Target, a thioesterase-like protein from Alphaproteobacteria: MSIPGPFGRYESEVLPEWIDANDHMNLAYYTVLFDYATDALFDAIGIGRQYKDSTGNGTFVVETHNLYERELLLGDRVRVSTQILGMDGKRLHLAHEMFMVASGQRAATQELMYLHVNLRARRVVPFPDGIRERVAAAAAAHAGLPRPDWAGRRIAMPG

Starting design, a 78-residue minibinder: GATGLSSEEDQEALDQFFRNMDLVRKIVREVAKDEGLTRREFIAQAEKKLVERADPKDLKAAATLLLLAVSRYFKERR

Folding the sequences together gives this model.
């Protein structure tokens, strides 16, 4: 099955329970929405919940970098676009962008590194061959996309 | 670069993730015994327990995982 690039079917409306005392969306809920977008992609690839339940392996985030660019308010609709930036035998590198539906403006970005893990052993293990092929096919479907200019940054002091 | 992590660095990152996830899952189970809590009340109680128990160097990462776990708990109940 082909995974379109960018993968972008997750939409949500900002709900009252997500709003903090300052009348804008709590930053932690940006992460929640990004996590839901990852779930949708992982389900489409075949490395989501069903894969975890049947094999005892999962793909878990070990590094993130977030940029928060615009406030979100009650009732705003957002969509998340996901691009696979790369993979190897045990890693998956993702970029998410959250867009405000009405304006088309980007509200936030998230770059992530995932590792494939055997849950019982709690150790990094290679993707099994059939799974590696599915992940690679999804990554190849995204390979023609421009790499986001915001990806690959490190938080650092100048100099 | 991003692809240059050693096997030891990978495992260390994973060990931190599991340490935080184990604590977060335990806290969610404890707070979930009170089925009448709103999401806001649940989070408040869970965060208090997290602050009391987490290694200080882990607290920011664990707090994020806690909110994710609570959000999934309420989503799956419905």

The site spans a helical surface of the target, from A28 to D39 with E17 nearby, and a strand surface where nonpolar F60, L115 and V117 lie among basic K90, R91, R122 and R123. Binder helix 1 covers the strands, helix 2 approaches target E17, and helix 3 rests on the helical surface.

All structures and outcomes here are computed, not measured. Each candidate makes a replacement in the reference, the best binder design so far, and is compared with it.

## Candidate 1: R39→Q

R39, in binder helix 2, rests against target E17. I'd call R39→Q a predicted winner for binding the target, and it becomes the reference. Q39 still meets E17, and binder S71 gains a backbone hydrogen bond to target Y36. The arginine forms no salt bridge here, so its charge may be dispensable.

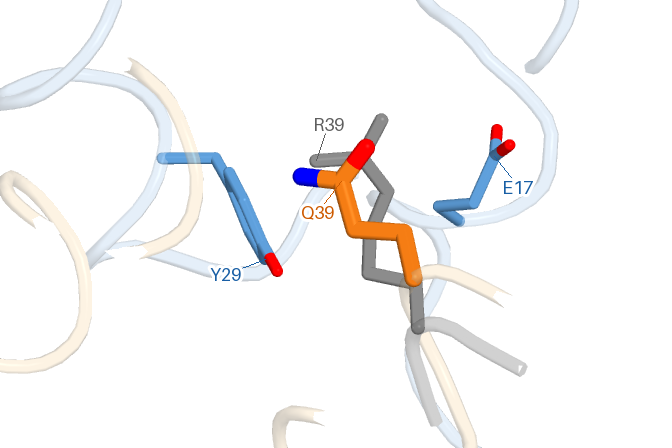
R39→Q beside target E17 and Y29, with the old side chain gray, the new one orange and target residues blue. The close-ups each come from a single predicted structure, whose polar contacts are dashed; the text counts only contacts that most of the models share.

## Candidate 2: R25→D

R25, in binder helix 1, sits near target R122, another positive charge. With R25→D in place, predicted binding stays level, and the reference stands. D25 makes no lasting target contact, and the repulsion it removes is probably minor.

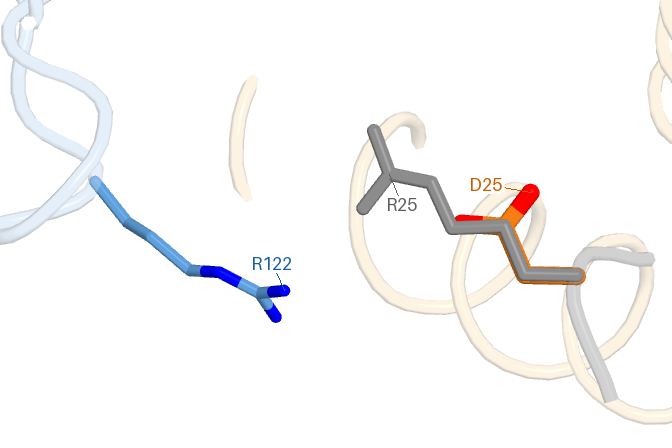
R25→D with target R122.

## Candidate 3: F18→Y

F18, in binder helix 1, lies against target V117, L119 and R122. The F18→Y form is predicted to grip the target about as tightly, and is not kept. The more polar Y18 retains only R122. Binder A13 leaves target V62, and both A13 and binder L14 gain target F60, which may offset the losses.

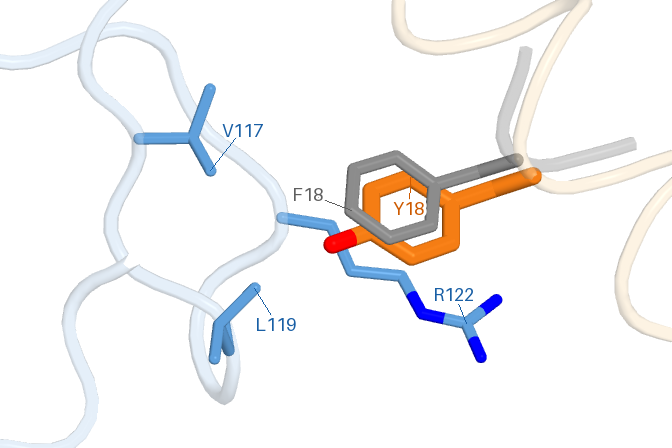
F18→Y with target V117, L119 and R122.

## Candidate 4: F17→Y

F17, in binder helix 1, leans on target F60. For F17→Y, the model expects binding to hold, so F17 stays. Tyrosine keeps the contact, suggesting that the ring does the work and the hydroxyl adds little.

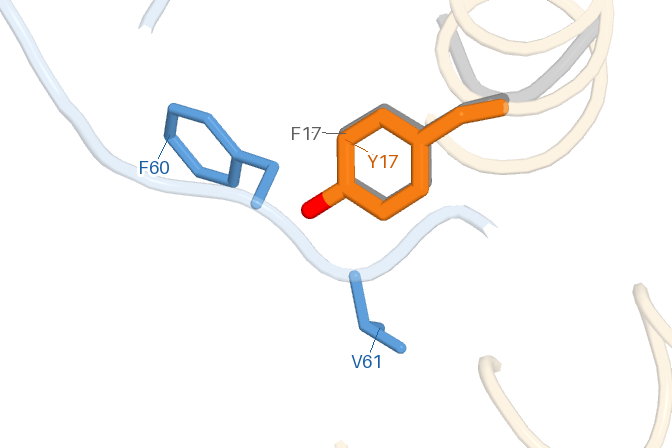
F17→Y with target F60 and V61.

## Candidate 5: I43→L

I43, in binder helix 2, only grazes target Y29. I'd call I43→L a winner for predicted binding, and it is carried forward. L43 is just as marginal at Y29, and binder A13 loses target V62. The contacts do not explain the gain.

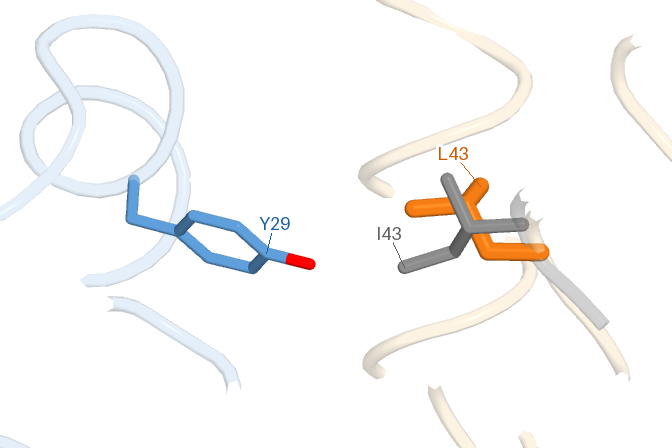
I43→L with target Y29.

## Candidate 6: K75→V

K75, in binder helix 3, lies along target Y36. With K75→V in place, predicted binding falls sharply, and K75 stays. The model cannot place this binder reliably, so its contacts are unknown. Lysine's long hydrocarbon stem may cover the ring in a way that short, branched valine cannot, and valine also suits helices less well.

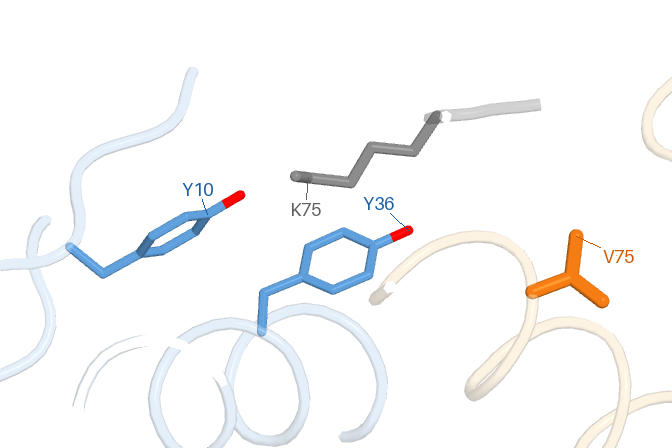
K75→V laid onto the reference's pose, with target Y10 and Y36.

## Candidate 7: D10→E

In the current reference, D10 of binder helix 1 forms a salt bridge with target R91 and touches target L115. The D10→E form is predicted to grip the target more tightly and becomes the reference. E10 keeps these partners and also pairs with target K90. Binder A13 gains target F60, while binder F18 loses target V117. Longer reach may help, although aspartate also reaches K90 in the starting design.

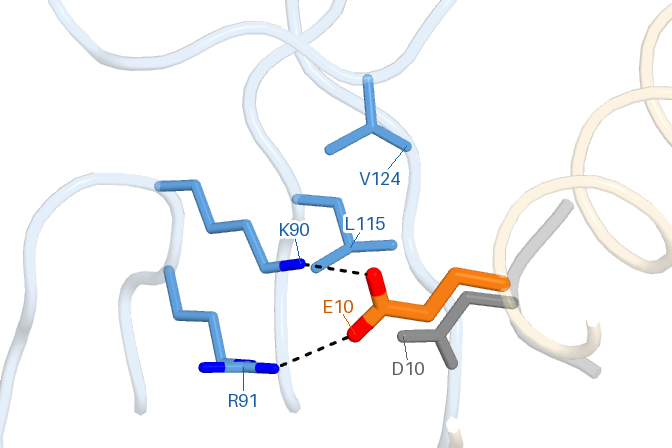
D10→E with target K90, R91, L115 and V124.

## Candidate 8: L67→F

L67, in binder helix 3, nestles against target A28, Y29 and V32. For L67→F, the model expects binding to fall, so leucine stays. F67 meets the same residues, and binder Q39 gains a hydrogen bond to target Y29. No lost contact accounts for the drop, though the rigid ring may fit this patch less well.

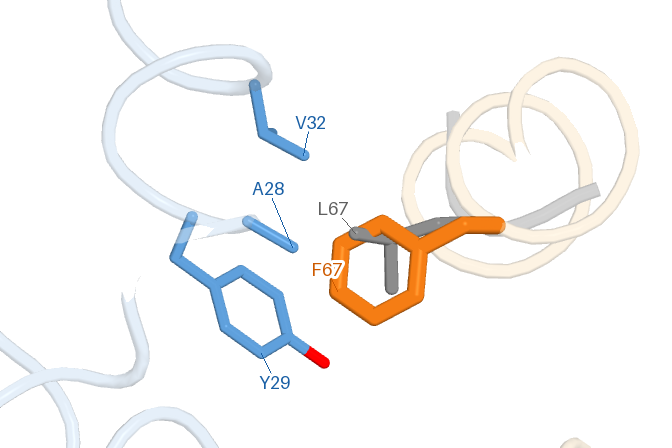
L67→F with target A28, Y29 and V32.

## Candidate 9: R78→K

R78, at the binder's C-terminus, forms a salt bridge with target E17. I'd call R78→K neutral for predicted binding, and the reference is unchanged. Lysine preserves the bridge, so either positive side chain seems to serve.

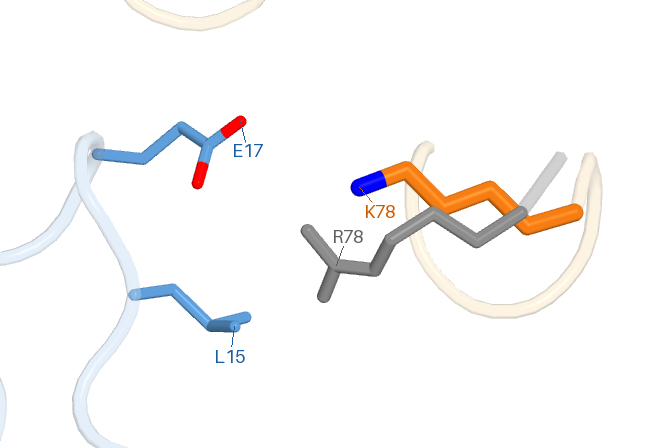
R78→K with target L15 and E17.

## Candidate 10: Q16→M

Q16, in binder helix 1, has no consistent partner on the target. With Q16→M in place, computed binding stays level, and Q16 remains. Methionine finds no partner either, which probably explains the indifference.

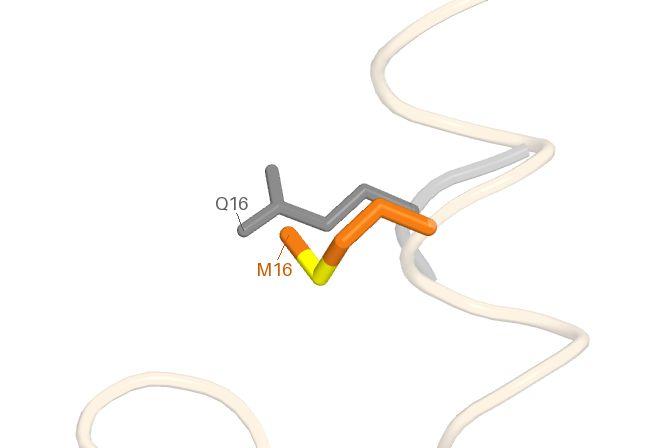
Q16→M, with no target residue close enough to draw.

## Candidate 11: L14→F

L14, in binder helix 1, sits against target F60, V117 and R123. The L14→F form is predicted to grip the target less tightly and is dropped. F14 keeps those neighbors and adds target L119 and R122. Elsewhere, binder R40 stops packing against target E17, and binder R25 is no longer near target R122. The larger ring may nudge the binder out of its preferred seating, despite touching more of the target.

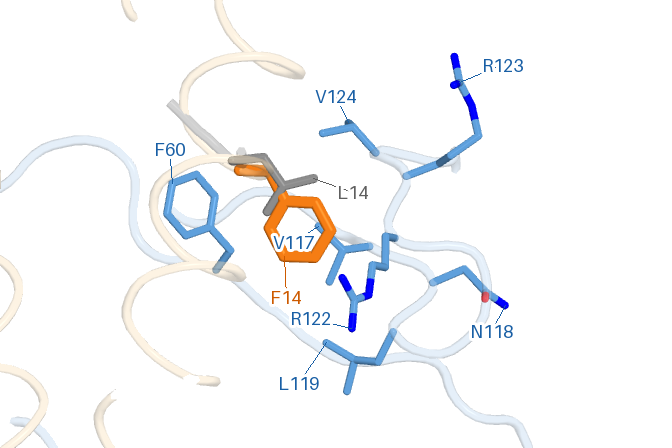
L14→F with target F60, V117, N118, L119, R122, R123 and V124.

## Candidate 12: R40→K

R40, in binder helix 2, hydrogen-bonds to the backbone of target P16 and I19 and rests on target E17. For R40→K, the model expects binding to hold, and R40 stays. K40 keeps the E17 and I19 interactions, so the bond to P16 appears to matter little.

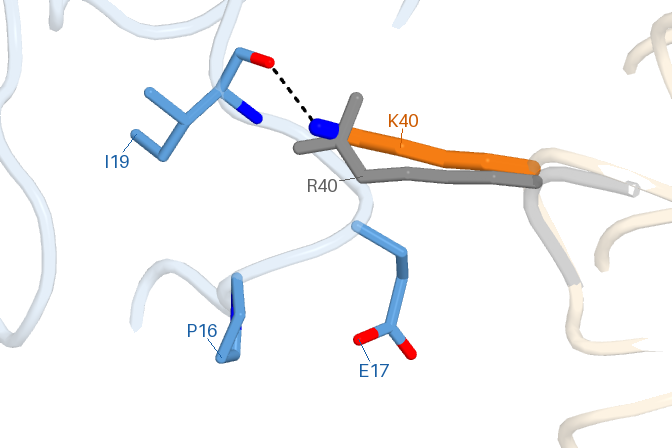
R40→K with target P16, E17 and I19.

## Candidate 13: L14→A

Binder L14 still contacts target F60, V117 and R123. I'd call L14→A a predicted winner for binding, and it enters the reference. A14 touches only F60, while binder F18 regains target V117. Taken with the phenylalanine result, this suggests that space is tight and that a small, helix-favoring residue lets helix 1 settle better.

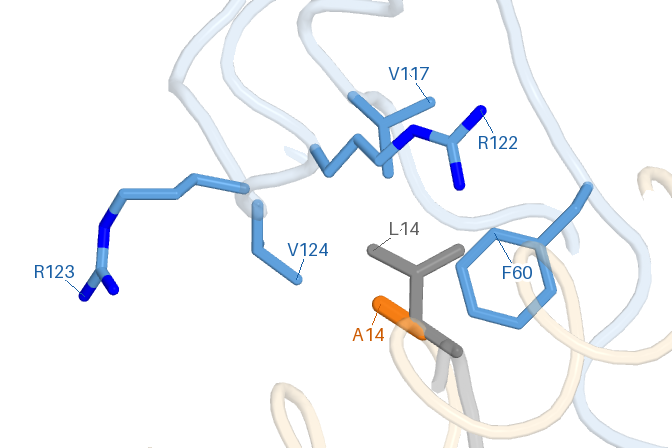
L14→A with target F60, V117, R122, R123 and V124.

## Candidate 14: R40→K alongside A14

In the new reference, binder R40 retains its bonds to the backbone of target P16 and I19 and its contact with target E17. With R40→K in place, predicted binding again stays level, and arginine is retained. Lysine once more gives up only P16, which supports the earlier reading.

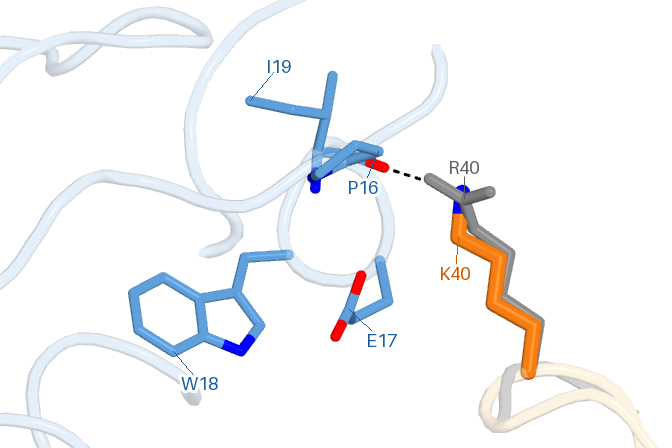
R40→K with target P16, E17, W18 and I19.

## Candidate 15: L68→F

L68, in binder helix 3, covers target T31, V32 and D35. The L68→F form is expected to grip the target about as tightly, so the reference stands. F68 has the same neighbors. This spot seems to accept a ring more readily than binder position 67, without profiting from it.

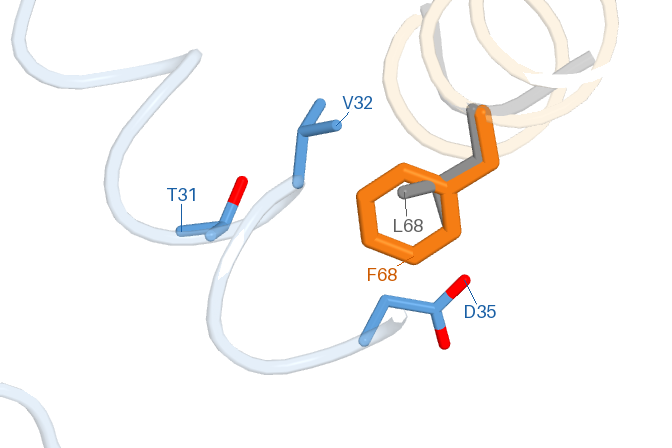
L68→F with target T31, V32 and D35.

## Candidate 16: T3→S

T3, in the binder's N-terminal loop, just brushes target R91. For T3→S, the model expects binding to hold, and T3 stays. Serine is equally peripheral, so threonine's methyl group probably contributes little.

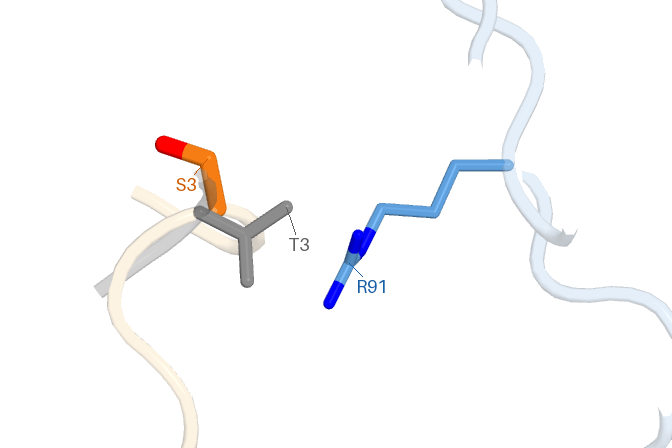
T3→S with target R91.

## Candidate 17: E10→D

E10, in binder helix 1, forms salt bridges with target K90 and R91 and touches target L115. I'd call E10→D neutral for predicted binding, and E10 remains. D10 makes all the same contacts here. Glutamate's earlier advantage may therefore depend on context: binder position 14 is now alanine, and the shorter acid also reaches K90.

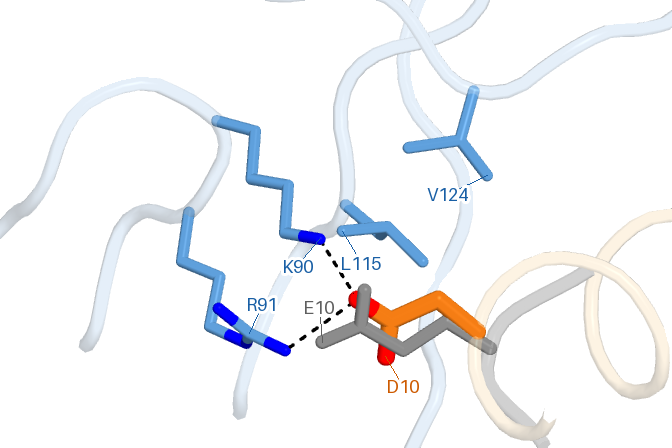
E10→D with target K90, R91, L115 and V124.

## The best design and what the target favors

Best design overall: GATGLSSEEEQEAADQFFRNMDLVRKIVREVAKDEGLTQREFLAQAEKKLVERADPKDLKAAATLLLLAVSRYFKERR

It carries D10→E/L14→A/R39→Q/I43→L, and its predicted binding is far better than that of the start, with a confidently modelled interface.

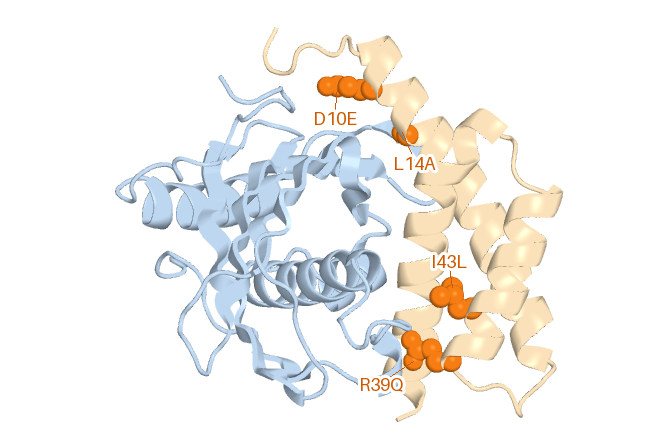
The whole final complex, target pale blue and binder pale orange, with side chains that differ from the start as orange spheres.

On binder helix 1, the predictions favor an acid at position 10 facing target K90 and R91, with glutamate matching or beating aspartate. At position 14 they prefer alanine to leucine, and leucine to phenylalanine. Aromatic rings at binder 17 and 18 cover target F60 and the area around target R122, and tyrosine offers no advantage at either. Binder Q11 bonds to the backbone of target R122 and V124, and binder D22 pairs with target R122, though neither is varied here.

On binder helix 2, the predictions favor glutamine over arginine at 39 and leucine over isoleucine at 43. Either arginine or lysine serves near target E17, both at binder 40 and at the terminal position 78.

On binder helix 3, they favor leucine at 67, accept leucine or phenylalanine at 68, and strongly prefer lysine to valine at 75 against target Y36. Untested salt bridges link binder R72 to target D35 and D39, and binder E76 to target R49. The replacements to avoid for predicted binding are phenylalanine at binder 14 or 67 and, above all, valine at 75.